# Nanobody design against an immunity protein 63 domain-containing protein

The target was an immunity protein 63 domain-containing protein from Chryseotalea sp. WA131a.

Target sequence: MPTLNPDDLQKRLVTKLRKVNGDIELLPEINHSNDFAKPFIELDGHGYNYVCRERGEEIFRKMPFDIDELLYEVFDNLTFEMATKWEVQNRKENEDFRLQLFAKQVDLMTTINADFGQRINNKLQRILKFQPLTS

Starting nanobody, numbered sequentially: QVQLQESGGGSVQAGGSLRLSCVASGSKFRINSTDWYRQAPGKQRELVAGITSDGTTNYGDFVKGRFTISRDNAKNTVYLQMDSLKPEDTAVYYCAALTLPYDGRPARYWGHGTQVTVSS

Predicted starting complex, target first:
């Protein structure tokens, strides 16, 4: 499958971000790498790459098979950032902060795409199995 | 894996100031947010302040403008400037960090704590 051109990819990203009223500045740059820990997208002959680098270290590189998987990875990251900011602003002092944060991220992902919501919820529930909530 | 180390605690008279530092180390990590908590003997842990990687802050109600959280990205350090200290601020202060979701998982890490003692 050929990759989308950068303009069409940008339109897809903007469309999904608008569903959750996200700040346009949260979007990854396309074909513009950085080294300050903001994930970015590279389009090359192998397809899509979703990359994060910081201080000369590649934190991750993901190679989604298609546009839907790329969008999932991008919005997993963006909704986590949004949920973190929201949770810090709405923190309940007597509660494990992950309760509100994870619930908010699931809500954001579900608003973007119902399958994204299910997938992220499953991921977050597995995390909580390893590191249970503290009350 | 991320390790957090607090420093800057100590003893001070009421009305004084202290600056706590929380230094993060490790590899293949990105910190999404850092918080300061405190716990006095026999009391529940309570939030003092939090800061996100983009600089959004939150403070516990008891802070009332006396404390300021800040970060220095170059040093991978988060600070808590504590002014107008009161005996009620006596506690062990802990930093905690939330890492970003990578192929690993969002995870929360805690420091070992630093004692703050405020005498009247």
């Amino acid at each position: 499958m050929p990759t989308l051109n950068p303009d069409d990819l940008q339109k897809r990203l903007v469309t999904k971000l608008r569903k959750v009223n996200g700040d346009i500045e949260l979007l990854p740059e396309i074909n513009h790498s950085n080294d300050f820990a903001k994930p970015f997208i590279e389009l090359d002959g192998h397809g899509y790459n979703y990359v994060c680098r910081e201080r000369g270290e590649e934190i991750f590189r993901k190679m989604p098979f298609d546009i839907d998987e790329l969008l999932y990875e991008v919005f997993d990251n963006l909704t986590f950032e949004m949920a973190t900011k929201w949770e810090v602003q709405n923190r309940k002092e007597n509660e494990d902060f992950r309760l509100q944060l994870f619930a908010k991220q699931v809500d954001l992902m579900t608003t973007i795409n119902a399958d994204f919501g299910q997938r992220i919820n499953n991921k977050l529930q597995r995390i909580l199995k390893f590191q249970p909530l503290t009350s | 894996q991320v390790q957090l180390q607090e420093s800057g605690g100590g003893s001070v008279q009421a009305g004084g100031s202290l600056r706590l530092s929380c230094v993060a180390s490790g590899s293949k990590f990105r910190i999404n947010s850092t918080d300061w908590y405190r716990q006095a003997p026999g009391k529940q842990r309570e939030l003092v302040a939090g800061i996100t990687s983009d600089g959004t802050t939150n403070y516990g109600d008891f802070v009332k403008g006396r404390f300021t959280i800040s970060r220095d990205n170059a040093k991978n350090t988060v600070y808590l400037q504590m002014d107008s200290l009161k005996p009620e601020d006596t506690a062990v202060y802990y930093c905690a960090a939330l890492t970003l979701p990578y192929d690993g998982r969002p995870a929360r890490y805690w420091g070992h704590g630093t004692q703050v003692t405020v005498s009247s």

Nothing was measured in the lab; every structure and outcome was a computed prediction.

## 1. Positions 50 and 106

Leucine in place of Gly50 and histidine in place of Pro106 had the predicted consequence of weakening binding. Gly50 had grazed the target's Val88, while Pro106, in CDR3, had packed against its Phe80, Phe102 and Ile127. No reliable pose emerged. Crowding by leucine or a polar ring in that hydrophobic patch could have been responsible.

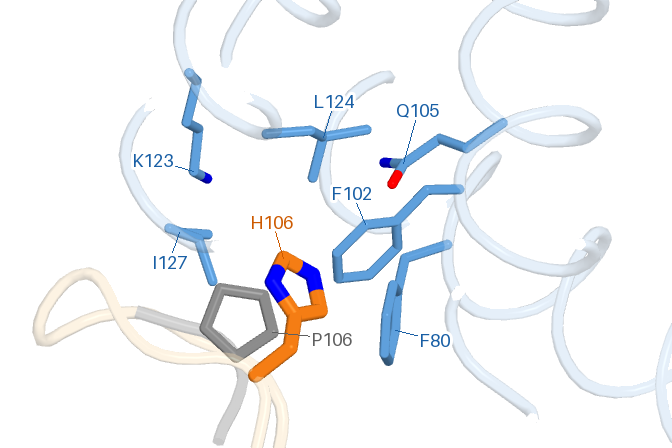
Histidine (new, orange) in place of Pro106 (old, gray), with target residues in blue, including Phe80, Phe102 and Ile127. Here and below, any dashes link polar atoms that lie close in one sampled model; the text counts only contacts that most of the models share.

## 2. Position 100

With isoleucine in place of Leu100, the binder was predicted to engage the target about as strongly as the current lead. Both isomers rested on the target's Phe80, so the branching apparently mattered little. Leucine stayed.

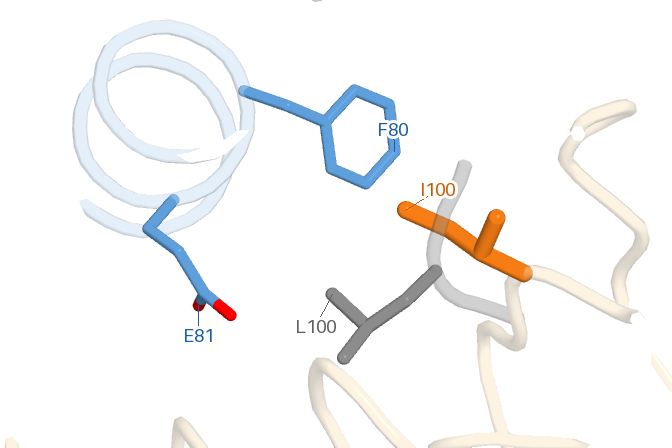
Isoleucine in place of Leu100, with target Phe80 and Glu81.

## 3. Positions 54 and 102

In this binder, proline in place of Asp54 and glycine in place of Tyr102 reduced predicted binding. The pair removed a CDR2 salt bridge to the target's Lys85 and CDR3 packing on its Ile59. The pose became uncertain, and neither replacement could be singled out.

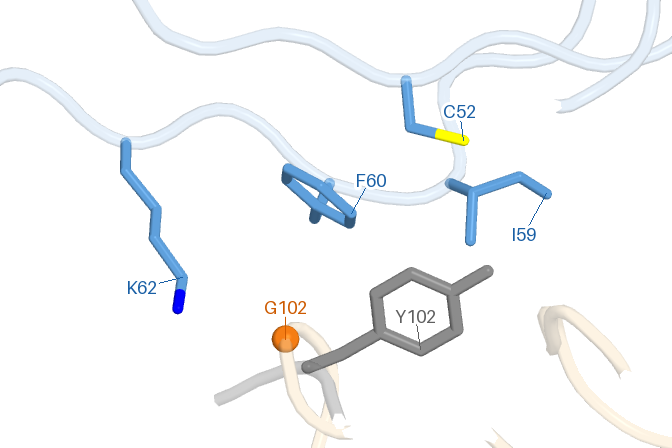
Glycine in place of Tyr102, with target Ile59, Phe60 and Lys62.

## 4. Positions 28 and 101

Phenylalanine in place of Lys28, with alanine in place of Pro101, seemed to hurt predicted binding. Lys28, in CDR1, had made a backbone hydrogen bond to the target's Glu57, and Pro101 had lain against its Phe80. No dependable pose remained; losing either a favorable charge or proline's rigidity might explain this.

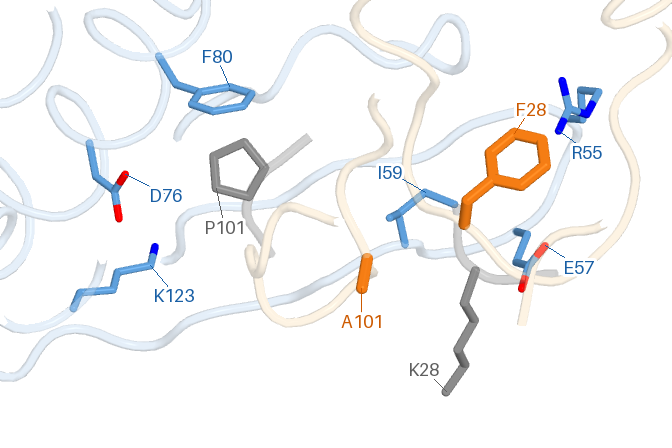
Phenylalanine in place of Lys28 and alanine in place of Pro101, overlaid on the earlier pose, with target Glu57 and Phe80.

## 5. Positions 58 and 104

The variant with valine in place of Asn58 and asparagine in place of Gly104 looked like a better binder than the current lead in the prediction. Valine, in CDR2, kept the packing on the target's Val88 but gave up a hydrogen bond to its backbone. Where glycine had made no steady contact, Asn104 hydrogen-bonded to the target's Asp76 and, through backbone, Lys123. Either could have helped, and both were carried forward.

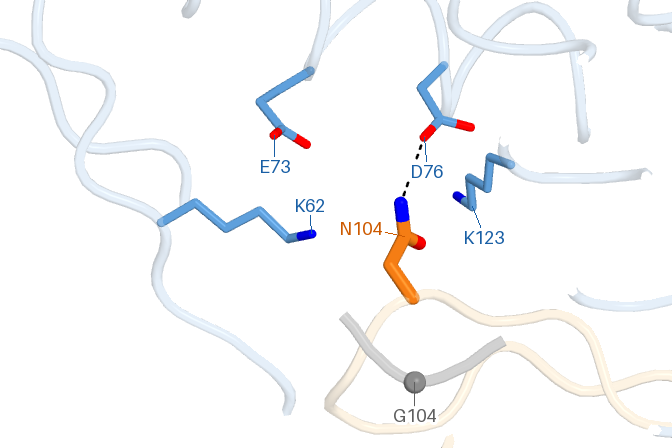
Asparagine in place of Gly104, with the old binder overlaid on the new pose, and target Asp76 and Lys123.

## 6. Positions 27 and 52

Glycine in place of Ser27 and glutamate in place of Thr52 weakened predicted binding sharply. Ser27 had only brushed the target's Glu57, whereas Thr52 had packed on its Val88. A charge against that nonpolar side chain was a plausible cause, though the replacements were not separated and no reliable pose formed.

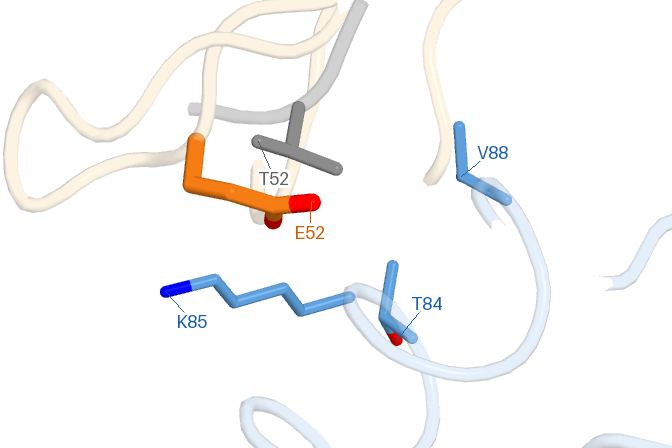
Glutamate in place of Thr52, with target Thr84, Lys85 and Val88.

## 7. Position 100

With lysine in place of Leu100, the binder was expected to engage the target about as strongly as the current lead. Lysine still lay on the target's Phe80 and added a salt bridge and hydrogen bond to Asp76, but approached the like-charged Lys123. These effects may have cancelled, and leucine stayed.

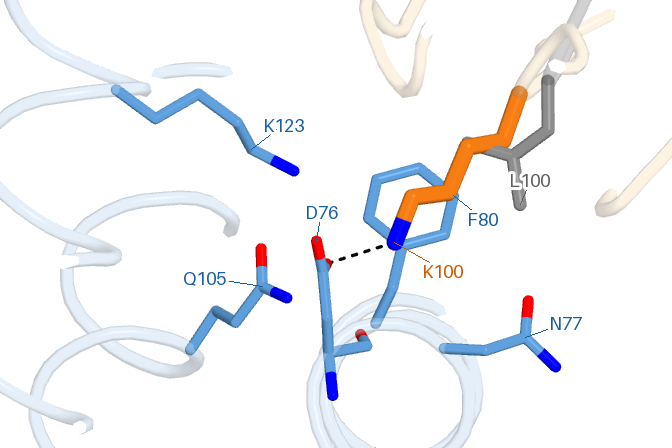
Lysine in place of Leu100, with target Asp76, Phe80 and Lys123.

## 8. Position 29

In this binder, glycine in place of Phe29 reduced predicted binding. Phe29 had only skimmed the target's Glu54 and Ile59, so contacts did not explain why the pose became unreliable. The ring may have supported the shape of CDR1.

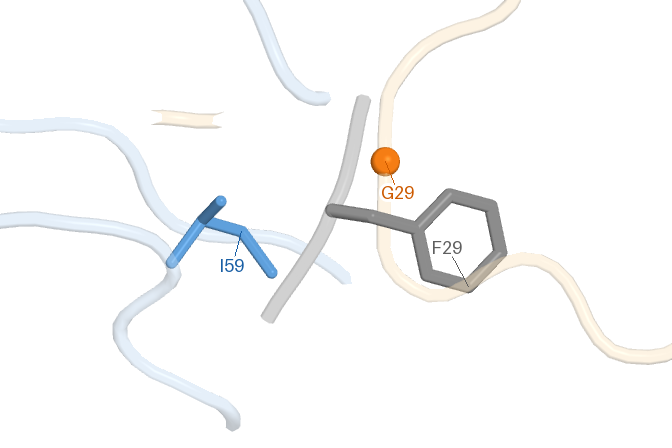
Glycine in place of Phe29, with target Ile59.

## 9. Position 104

Lysine in place of Asn104 seemed to hurt predicted binding. Asparagine's hydrogen bonds to the target's Asp76 and Lys123 gave way to an uncertain pose. Despite the nearby acid, a long, positive side chain may have been unwelcome beside the target's Lys62 and Lys123.

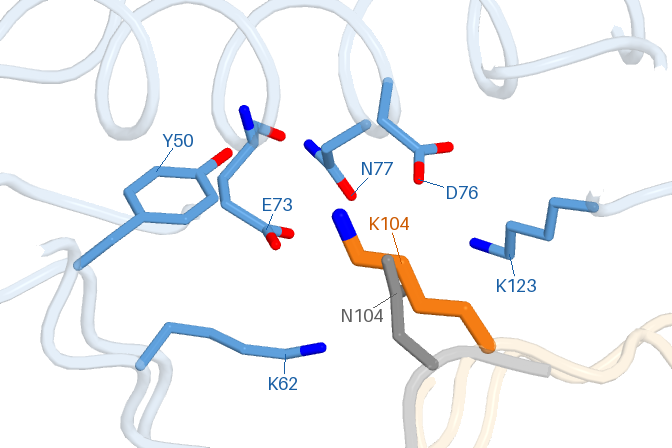
Lysine in place of Asn104, with target Lys62, Asp76 and Lys123.

## 10. Positions 28 and 105

The variant with leucine in place of Lys28 and glutamine in place of Arg105 looked like a worse binder than the current lead when modelled. Lys28 had bonded through backbone to the target's Glu57, and Arg105 had packed on its Ile127. No trustworthy pose emerged. As in step 4, a hydrophobic residue faced an acidic stretch, but again it was not tested alone.

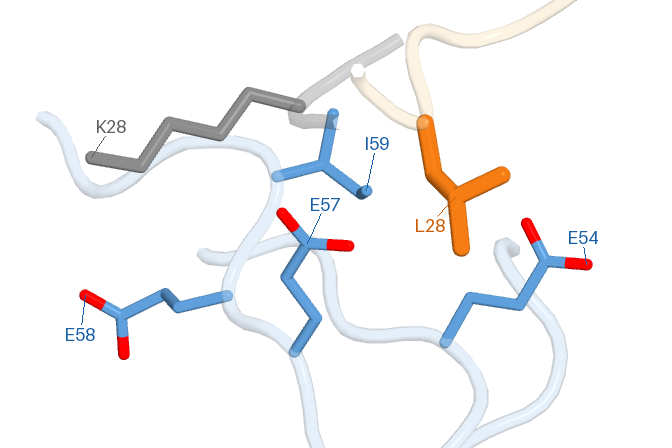
Leucine in place of Lys28, overlaid on the earlier pose, with target Glu54, Glu57 and Glu58.

## 11. Position 107

The computed consequence of leucine in place of Ala107 was stronger binding. Alanine had scarcely reached the target's Gln131, whereas leucine packed against its Arg98 and Phe102. The pose shifted and the binder's Asn104 lost its hydrogen bonds, a cost that the added nonpolar contact presumably outweighed. Leu107 joined the current lead.

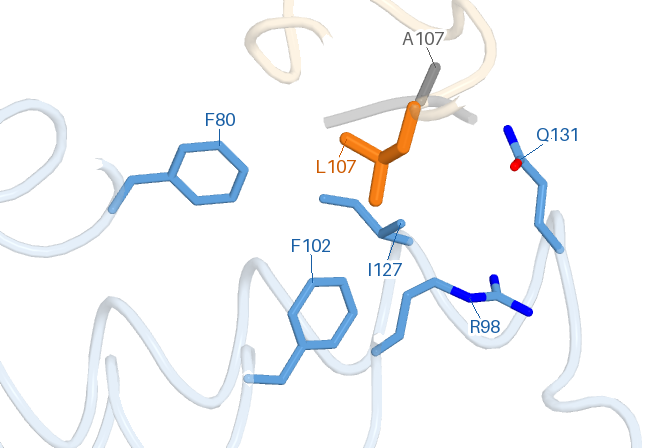
Leucine in place of Ala107, with target Arg98, Phe102 and Gln131.

## 12. Positions 54 and 98

With arginine in place of Asp54 and tryptophan in place of Leu98, the binder was predicted to engage the target far less strongly than the current lead. Asp54 had paired with the target's Lys85, and Leu98, in CDR3, had nestled among its Phe80, Thr84 and Phe97. Charge repulsion, excess bulk or both could explain the lack of a credible pose.

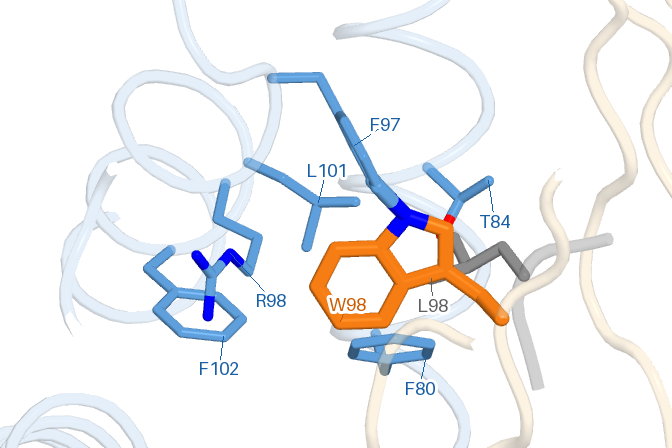
Tryptophan in place of Leu98, with target Phe80, Thr84 and Phe97.

## 13. Position 98

In this binder, isoleucine in place of Leu98 reduced predicted binding. It kept contact with the target's Phe97 but lost Phe80 and Thr84. Hydrophobicity alone was apparently insufficient here, and leucine's shape seemed to bridge the site better.

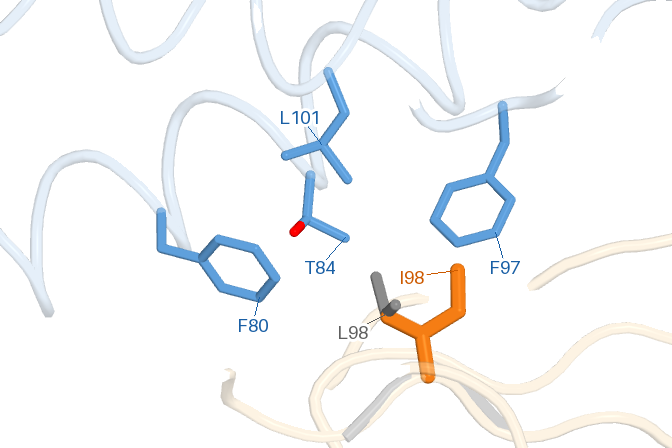
Isoleucine in place of Leu98, with target Phe80, Thr84 and Phe97.

## 14. Position 108

Leucine in place of Arg108 seemed to help predicted binding greatly. Arginine had packed on the target's Phe97 but sat near the like-charged Arg91. In a shifted pose, leucine kept Phe97, added packing on Arg98 and made a backbone hydrogen bond to Gln131. Relief of repulsion and better packing probably both contributed, and Leu108 was carried forward.

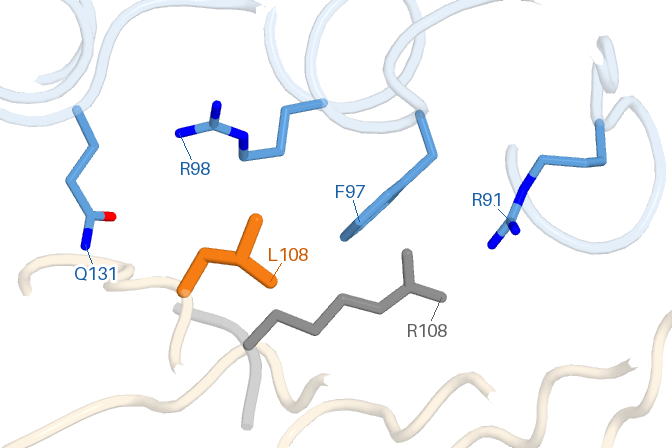
Leucine in place of Arg108, with target Arg91, Phe97, Arg98 and Gln131.

## 15. Position 107

The variant with threonine in place of Leu107 was predicted to be neither better nor worse than the current lead. Leucine had by then settled on the target's Ile127 and Phe130, while threonine only grazed Gln131. The contacts did not explain this tolerance; position 107 may have mattered less once Leu108 was present. Leucine stayed.

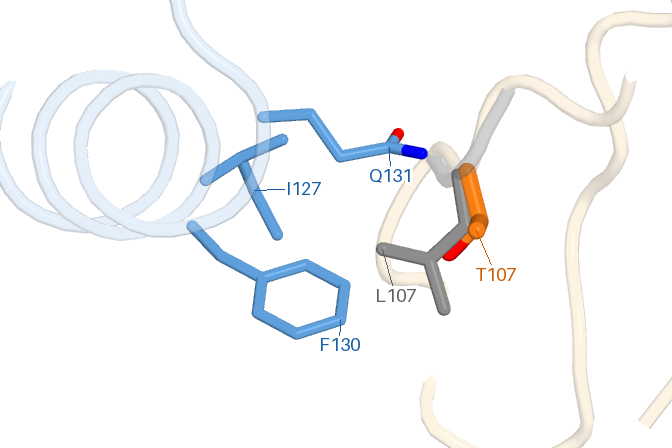
Threonine in place of Leu107, with target Ile127, Phe130 and Gln131.

## 16. Positions 100 and 102

Lysine in place of Leu100 and aspartate in place of Tyr102 together strengthened predicted binding. Lysine kept only light contact with the target's Phe80. Tyrosine had skimmed the target strand spanning Ile59 to Lys62, whereas aspartate packed on Phe60 and made a backbone hydrogen bond to Lys62, whose charge may also have suited it. Lysine alone had been neutral in step 7, hinting at a role for aspartate, but that was on an earlier design. Both were kept.

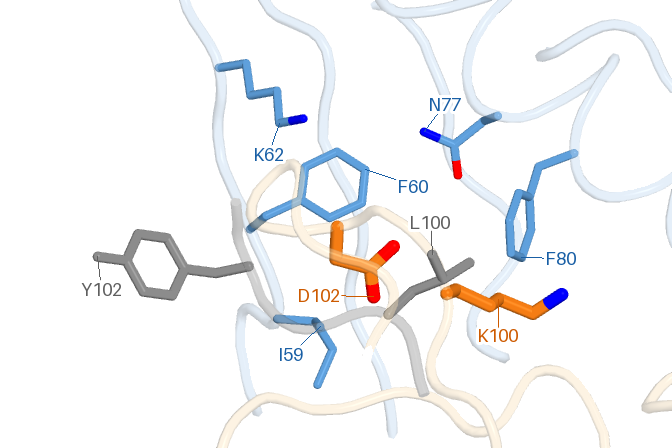
Aspartate in place of Tyr102 and lysine in place of Leu100, with the old binder overlaid on the new pose, and target Phe60, Lys62 and Phe80.

## 17. Position 35

With glutamine in place of Asp35, the binder was expected to engage the target less strongly than the current lead. Aspartate's salt bridge to the target's Arg91 became a hydrogen bond. New packing on Phe97 apparently could not make up for the lost charge pairing, so aspartate stayed.

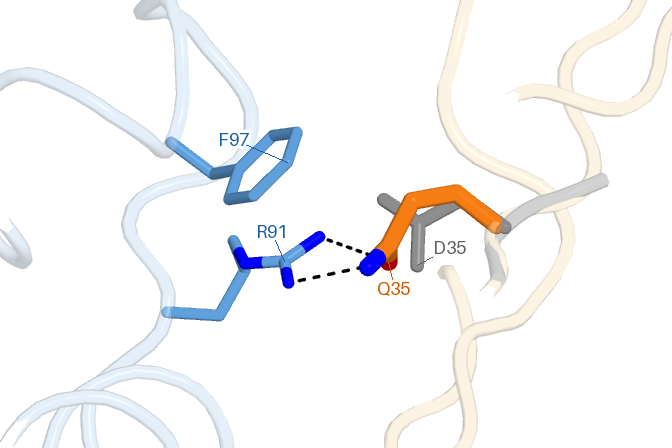
Glutamine in place of Asp35, with target Arg91 and Phe97.

## The final design and what the target wanted

The best design came from step 16 and carried Val58, Lys100, Asp102, Asn104, Leu107 and Leu108. Its interface was confidently modelled, and it was predicted to bind far better than the start.

Final sequence: QVQLQESGGGSVQAGGSLRLSCVASGSKFRINSTDWYRQAPGKQRELVAGITSDGTTVYGDFVKGRFTISRDNAKNTVYLQMDSLKPEDTAVYYCAALTKPDDNRPLLYWGHGTQVTVSS

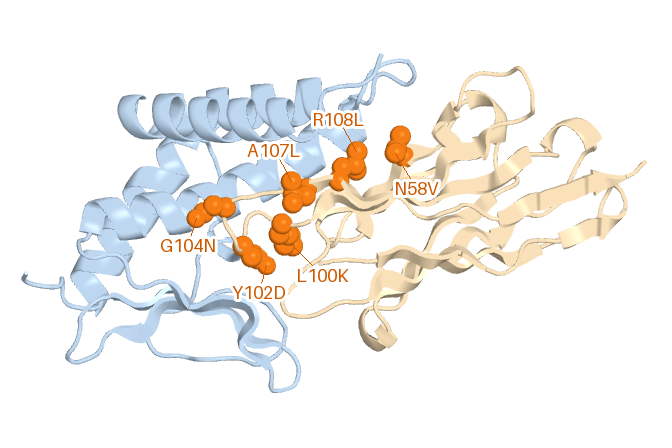
The final complex, with the target pale blue, the binder pale orange and side chains differing from the start as orange spheres.

The predictions favored nonpolar CDR3 side chains against the target's helices: Leu98 across Phe80 and Phe97, and Leu108 on Phe97 and Arg98. The binder's Pro101 and Pro106 also covered Phe80, and its Thr52 and Val58 covered Val88, though none was tested alone. Position 107 preferred leucine to alanine but later accepted threonine, and position 100 tolerated leucine, isoleucine or lysine.

Around this core, the predictions favored matched polar groups: the binder's Asp35 opposite the target's Arg91, and its Asp102 and Asn104 beside Lys62. In CDR1, Lys28, Arg30 and Asn32 hydrogen-bonded to the target's Glu57, Asn77 and Thr84, respectively.

The predictions argued against positive charge at binder positions 104 and 108, a neutral amide at 35, isoleucine at 98 and glycine at 29. On the weaker evidence of paired replacements, they also discouraged glutamate at 52, tryptophan at 98, hydrophobic residues at 28, and giving up Asp54 or either CDR3 proline.